Mutational variants of a minibinder designed against protein YciN

The target was protein YciN from Gammaproteobacteria.

Target sequence: MSHKKPITEFELLLIANQLIQDHECYIEGMRATQVEEKEGVLVFKGEYFLTEQGLPTEKTTAVFNMFKYLAHHLSPEFTLQK

Starting binder sequence: GEEEEEEELEAILENFTEFFFRFFRKLREAIRRGEDTAEDLRLFREFRRQLFEFIREVEERRRQ

Co-folded model of the target and the binder:
């Protein structure tokens, strides 16, 4: 079965944010600030570039695509410590 | 495997869908308050379009 490395949320976010900064689709200010695990999948949340009213902007979809990339890359390797 | 990838897509889609309904609710409230929402509505429709493309991607993978 899987031999995922246990990791704290803090440590995982450091890794995730390095990946974001190095990604070709990086947008300045893009950042993961939270991660949770659902049935073996890491789900990242963070800066969504929402309006002051909490509605999407042109950048919001790019954030969701980046967090999809993070889940694909990191879920096979890590599992969150309690 | 394909099962883990499908579970991954579904979990991410759940997050997209949660934001869709959050945005819908906020936009509806803004309209009720009489606010000018033309740009907000345009951006919401773009987000909705992206969500539906993602739903199609998930459905396509299920057929394979």
């Amino acid at each position: 079965m899987s031999h995922k490395k246990p990791i704290t949320e803090f440590e995982l976010l450091l890794i995730a944010n390095q990946l974001i900064q190095d990604h070709e689709c990086y947008i300045e200010g893009m950042r993961a600030t939270q991660v949770e695990e659902k049935e073996g999948v890491l789900v990242f949340k963070g800066e969504y570039f929402l309006t002051e009213q909490g509605l999407p902007t042109e950048k919001t979809t790019a954030v969701f695509n980046m967090f999809k990339y993070l889940a694909h890359h990191l879920s096979p390797e890590f599992t969150l410590q309690k | 495997g394909e099962e883990e990838e499908e579970e991954e897509l579904e979990a991410i889609l759940e997050n997209f869908t949660e934001f869709f309904f959050r945005f819908f609710r906020k936009l509806r409230e803004a309209i009720r308050r009489g606010e000018d929402t033309a740009e907000d509505l345009r951006l919401f429709r773009e987000f909705r379009r992206q969500l539906f493309e993602f739903i199609r991607e998930v459905e396509e993978r299920r057929r394979q």

All structures and outcomes described here were predicted by computation, and none was measured experimentally.

Variant 1. Asp40→Leu was made in helix 2 of the starting binder, where the aspartate packed against target Leu55. In this binder, the mutation greatly reduced predicted binding. No reliable pose emerged, so the contacts could not explain why a hydrophobic residue fared badly beside a target leucine. The starting design remained the current lead.

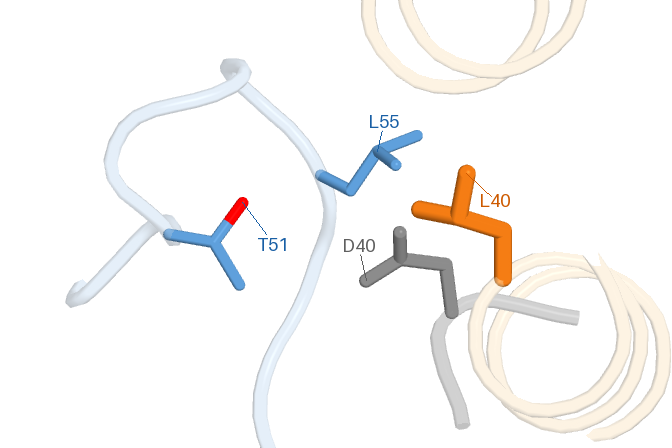
Asp40→Leu laid onto the earlier pose near target Thr51 and Leu55, with the old side chain gray, the new one orange and target residues blue. In every panel, a dashed line is a polar contact in that particular model; the description keeps to bonds found in a majority of the models.

Variant 2. Asn15→Glu and Phe16→Met were made in helix 1, where Asn15 grazed target Phe44, Lys45, Tyr48 and Phe64, and Phe16 packed on target Phe64. Predicted binding improved, and this variant became the current lead. Glu15 formed a salt bridge with target Lys38 and packed on target Val43, while Met16 still met target Phe64. Binder Glu14 lost its own bridge to that lysine, and binder Glu8 its hydrogen bond to the backbone of target His72. A better-placed charge or the flexible methionine may have helped.

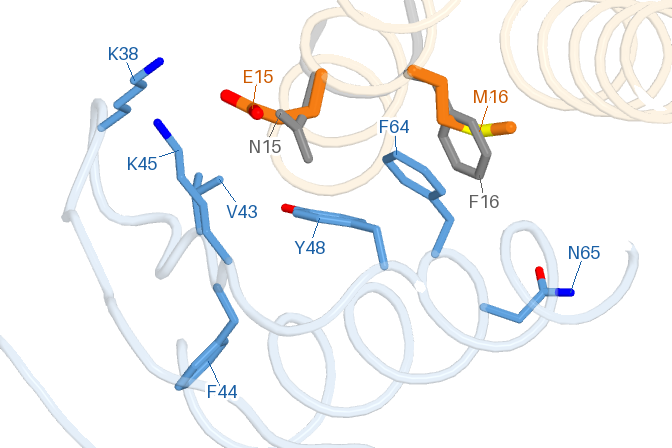
Asn15→Glu and Phe16→Met with target Lys38, Val43, Tyr48 and Phe64.

Variant 3. Glu8→Leu and Phe23→Ile altered helix 1. Glu8 had packed on target Val41 and hydrogen-bonded to target His72, and Phe23 had lain against target Leu50, Gly54, Leu55 and Pro56. Predicted affinity went down, and neither mutation was kept. Leu8 packed on target Val41, Lys68, Ala71 and His72 but could not hydrogen-bond through its side chain, and Ile23 reached only target Pro56. Losing the ring's broad coverage was a plausible cause, although it was not isolated.

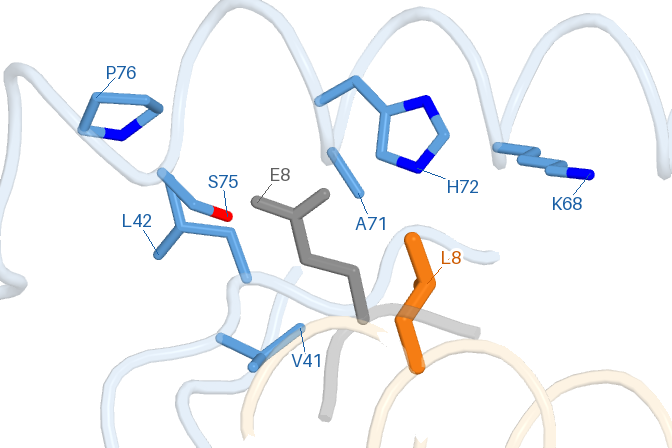
Glu8→Leu with target Val41, Lys68, Ala71 and His72.

Variant 4. Gln50→Asn and Glu57→Asn changed two helix 2 residues, which respectively packed on target Thr61 and formed a salt bridge with target Lys68. The pair left predicted binding about the same and was not adopted. Asn50 retained its packing and added a hydrogen bond to target Thr61, whereas Asn57 made no stable contact. Either the salt bridge mattered little or the two effects cancelled.

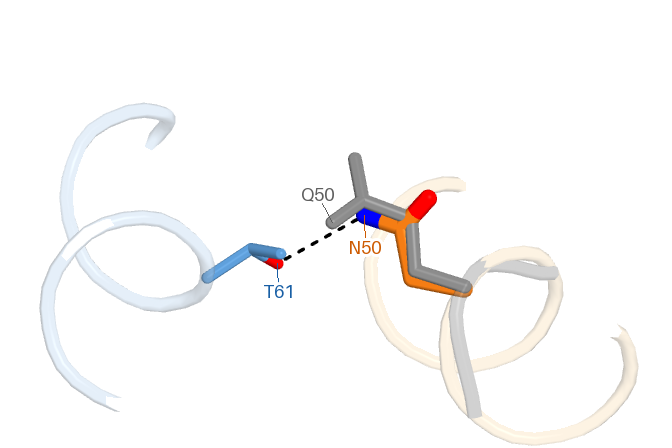
Gln50→Asn with target Thr61.

Variant 5. Glu35→Lys affected a binder loop residue with no stable target contact, and Leu43→Ile a helix 2 residue resting on target Pro56, Thr57 and Glu58. Modelled binding deteriorated, so the current lead stood. Lys35 remained out of contact, and Ile43 no longer reached target Glu58. Isoleucine, which branches closer to the backbone, may have fitted this loop less well, though the charge reversal could also have contributed.

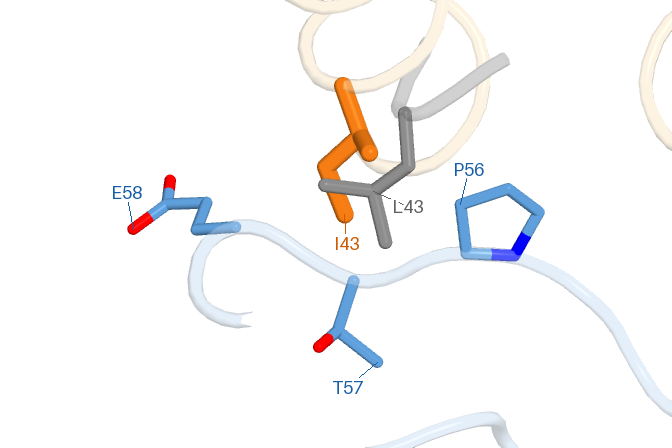
Leu43→Ile with target Pro56, Thr57 and Glu58.

Variant 6. Glu15→Asp and Met16→Leu replaced the helix 1 residues that engaged target Lys38 and Val43, and target Phe64, respectively. Predicted affinity fell sharply, and both mutations were discarded. The complex could not be modelled with confidence. Both new side chains were shorter, so insufficient reach was a possible explanation.

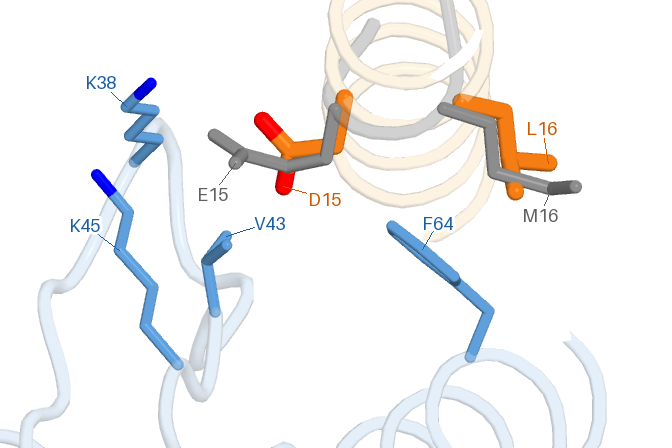
Glu15→Asp and Met16→Leu laid onto the earlier pose near target Lys38, Val43, Lys45 and Phe64.

Variant 7. Glu7→Met and Met16→Ile were combined in helix 1, where Glu7 lay near the like-charged target Glu39 and Met16 packed on target Phe64. Together they greatly reduced predicted binding and were dropped. No dependable pose was obtained. Since removing a repulsive charge would ordinarily help, the bulk of isoleucine near the backbone was the likelier, though unproven, cause.

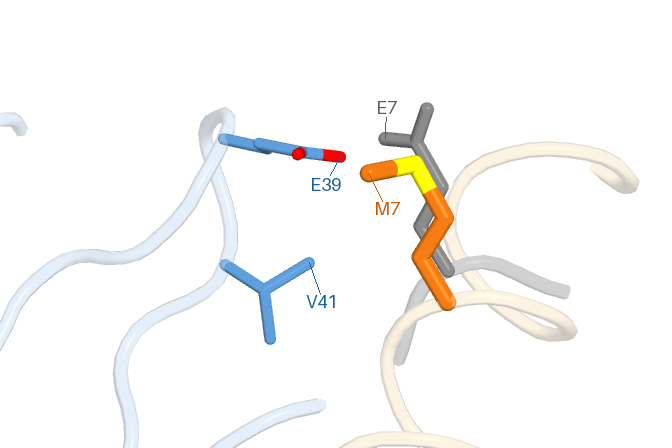
Glu7→Met with target Glu39 and Val41.

Variant 8. Glu7→Arg and Ala30→Arg were made near opposite ends of helix 1. Glu7 sat close to target Glu39, and Ala30 had no stable target contact. Computed binding improved, and both mutations entered the current lead. Arg7 only brushed target Glu39 and Val41, while Arg30 packed on target Gln53. Relief of charge repulsion, the longer reach at position 30, or both could have accounted for the gain.

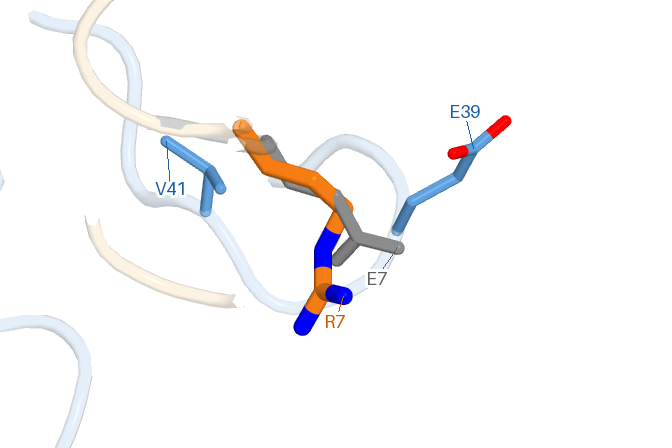
Glu7→Arg with target Glu39 and Val41.

Variant 9. Met16→Phe restored the original helix 1 residue opposite target Phe64, and Arg28→Phe changed a residue of the same helix that lacked stable target contacts. Predicted affinity dropped, and the current lead was retained. Phe16 still packed on target Phe64 and Phe28 stayed off the interface, while binder Ala11 gained packing on target Val41 and binder Leu9 lost it on target Lys68. The result was consistent with a preference for methionine at position 16, but an exposed Phe28 might also have been unfavorable.

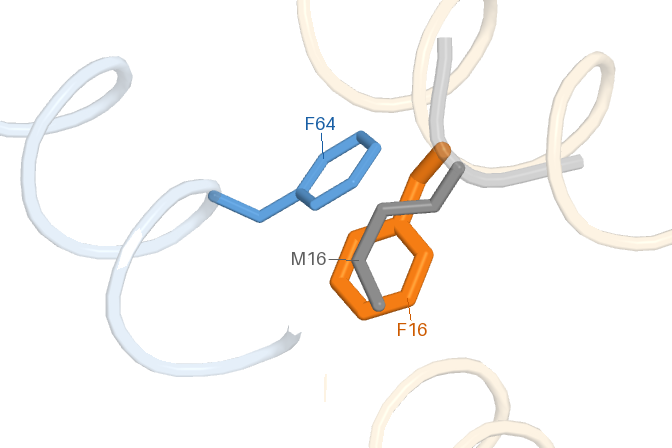
Met16→Phe with target Phe64.

Variant 10. Phe54→Ile replaced a helix 2 ring that packed on target Lys68. In this binder, the mutation boosted predicted binding, and it was carried forward. Ile54 touched that lysine only lightly, and binder Phe47 lost its packing on target Thr60. The contacts did not explain the gain, although a more compact side chain may have let the helix settle better.

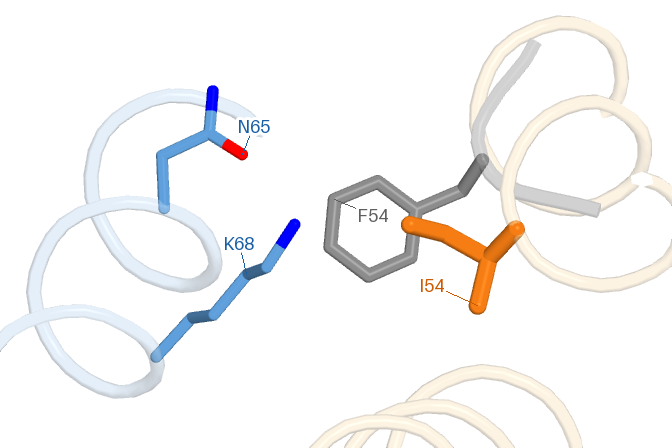
Phe54→Ile with target Asn65 and Lys68.

Variant 11. Met16→Phe in helix 1 was paired with Ile54→Pro in helix 2, at residues that had packed on target Phe64 and grazed target Lys68, respectively. Modelled binding deteriorated severely, and neither was kept. Phe16 spread across target Tyr48, Thr60, Val63 and Phe64, and Pro54 made no stable contact. Binder Phe19 shifted from target Phe64 to Leu50, and binder Arg7 lost a hydrogen bond to the backbone of target Glu39. Proline, lacking a backbone NH, probably distorted helix 2, though Phe16 may have shared the responsibility.

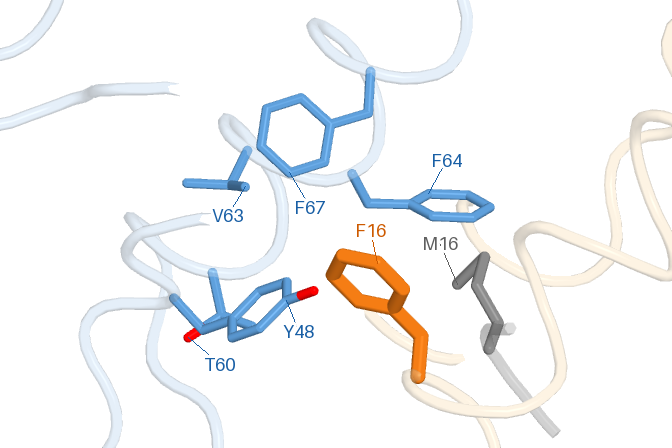
Met16→Phe with target Tyr48, Thr60, Val63 and Phe64.

Variant 12. Phe44→Ser removed a helix 2 ring that made only marginal contact with target Pro56. Predicted affinity fell steeply, leaving the current lead in place. Ser44 was similarly marginal, and binder Phe47 regained target Thr60, so the interface offered little explanation. The ring may instead have supported the packing between the binder's own helices.

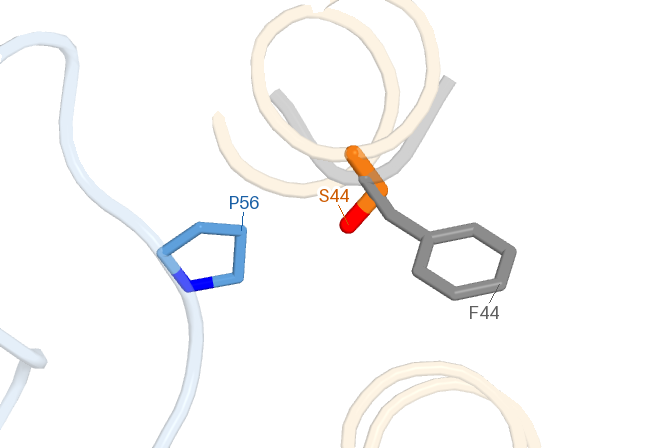
Phe44→Ser with target Pro56.

Variant 13. Ile12→Thr changed a helix 1 residue that lightly touched target Phe64 and Lys68, and Thr37→Ser a binder loop residue without stable target contacts. The pair did not appreciably alter predicted binding and was not retained. Thr12 packed on target Lys68, and Ser37 stayed out of contact. Threonine keeps the branched shape of isoleucine, which may have sufficed at this site.

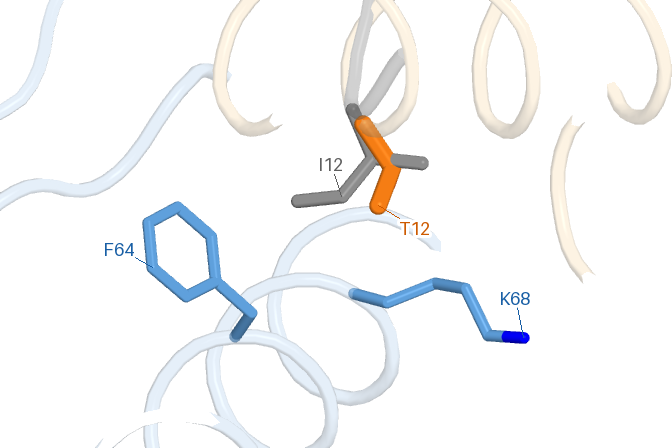
Ile12→Thr with target Phe64 and Lys68.

Variant 14. Gln50→Arg was made in helix 2, where the glutamine packed on target Thr61. Expected binding improved, and this variant became the current lead. Arg50 preserved that packing and added a hydrogen bond to target Asn65, a partner the shorter glutamine and asparagine had not engaged. This bond apparently outweighed the proximity of the like-charged target Lys68.

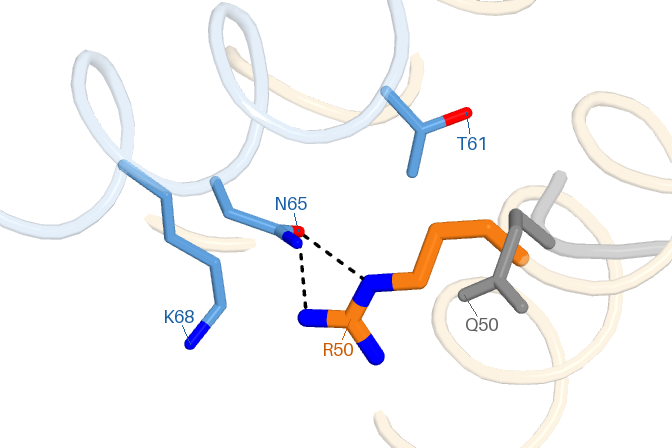
Gln50→Arg with target Thr61, Asn65 and Lys68.

Variant 15. Glu14→Trp replaced a helix 1 residue that by then only skimmed target Lys38. Predicted affinity was essentially flat, and the mutation was not adopted. Trp14 touched the lysine just as lightly, suggesting that the extra bulk found no surface to cover.

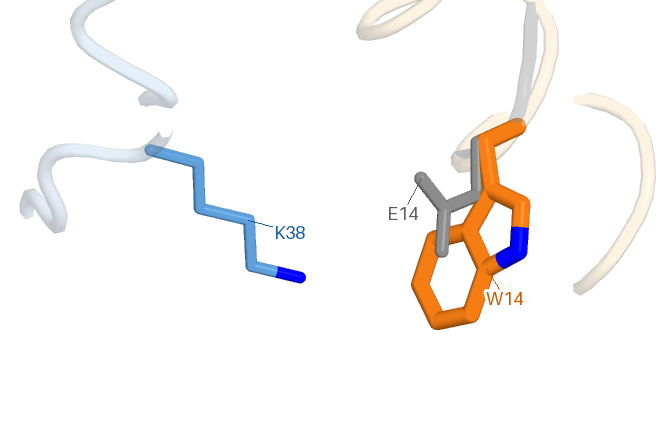
Glu14→Trp with target Lys38.

Variant 16. Ile54→Leu altered a helix 2 residue that packed on target Lys68 in the current lead. The mutation reduced predicted binding, so isoleucine was kept. Leu54 made no stable contact, and binder Arg50 lost its hydrogen bond to target Asn65. Because isoleucine had also outperformed phenylalanine, its particular branching probably helped position this part of the helix.

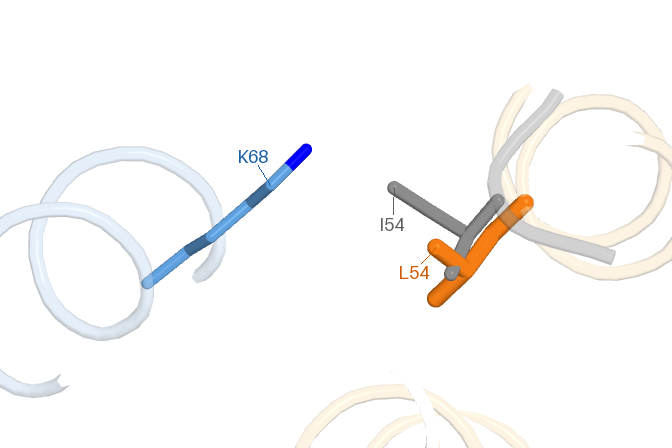
Ile54→Leu with target Lys68.

Variant 17. Glu14→Ala truncated the helix 1 side chain that grazed target Lys38. Computed binding remained comparable, and the current lead was unchanged. Ala14 had no stable target contact. With acidic, bulky and small residues performing alike, this position appeared to contribute little.

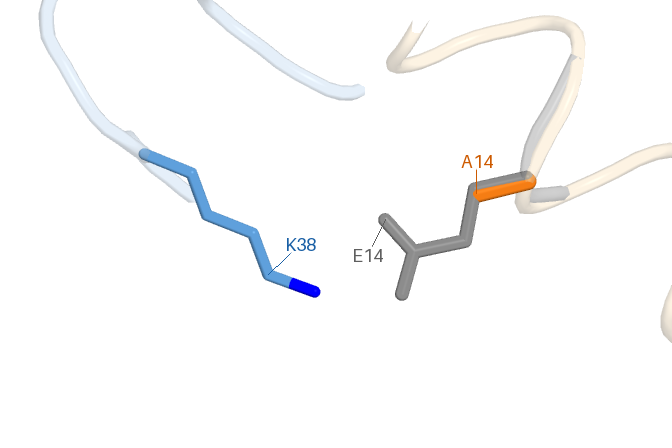
Glu14→Ala with target Lys38.

Variant 18. Phe23→Tyr added a hydroxyl to the helix 1 ring that lay against target Leu50, Gly54, Leu55 and Pro56. Predicted affinity dropped sharply, and phenylalanine was retained. No credible pose was found. This largely nonpolar site may have had neither room nor a hydrogen-bonding partner for the hydroxyl.

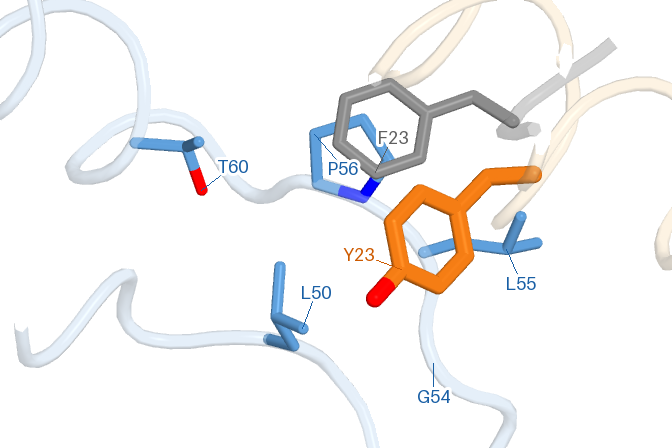
Phe23→Tyr with target Leu50, Gly54, Leu55, Pro56 and Thr60.

The best design overall was variant 14, which carried Glu7→Arg, Asn15→Glu, Phe16→Met, Ala30→Arg, Gln50→Arg and Phe54→Ile. Its interface was modelled with confidence, and it was predicted to bind far better than the starting design.

Final binder sequence: GEEEEERELEAILEEMTEFFFRFFRKLRERIRRGEDTAEDLRLFREFRRRLFEIIREVEERRRQ

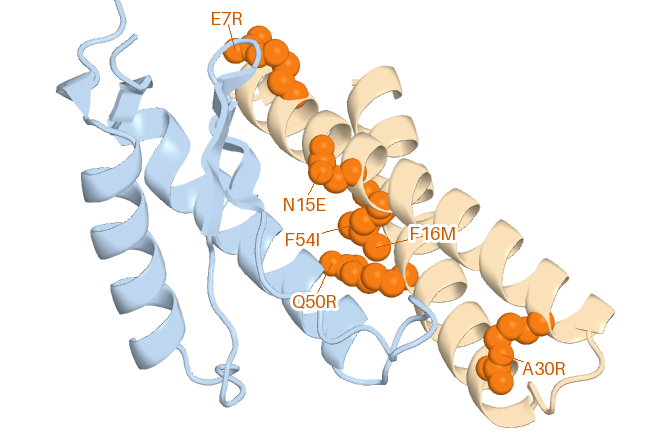
The final complex, with the target pale blue, the binder pale orange and side chains that differ from the start shown as orange spheres.

The predictions favored a hydrophobic center, with binder Met16, Phe19 and Phe47 around target Phe64, and binder Phe23, Leu27 and Leu43 along the target loop from Leu50 to Glu58. Around it they favored long polar side chains: binder Arg7 and Glu8 hydrogen-bonding to target Glu39 and His72, and binder Glu15, Arg30 and Arg50 reaching target Val43, Gln53 and Asn65, respectively. Of these, only Arg50 was tested alone. Isoleucine was preferred at binder position 54, beside target Lys68, while binder position 14 was permissive.

In the binder, the predictions argued against Tyr23, Leu40, Ser44 and Leu54, each as a single mutation. Evidence from paired mutations also cautioned against shortening Glu15, replacing Met16, placing isoleucine at position 23 or 43, and introducing proline into helix 2.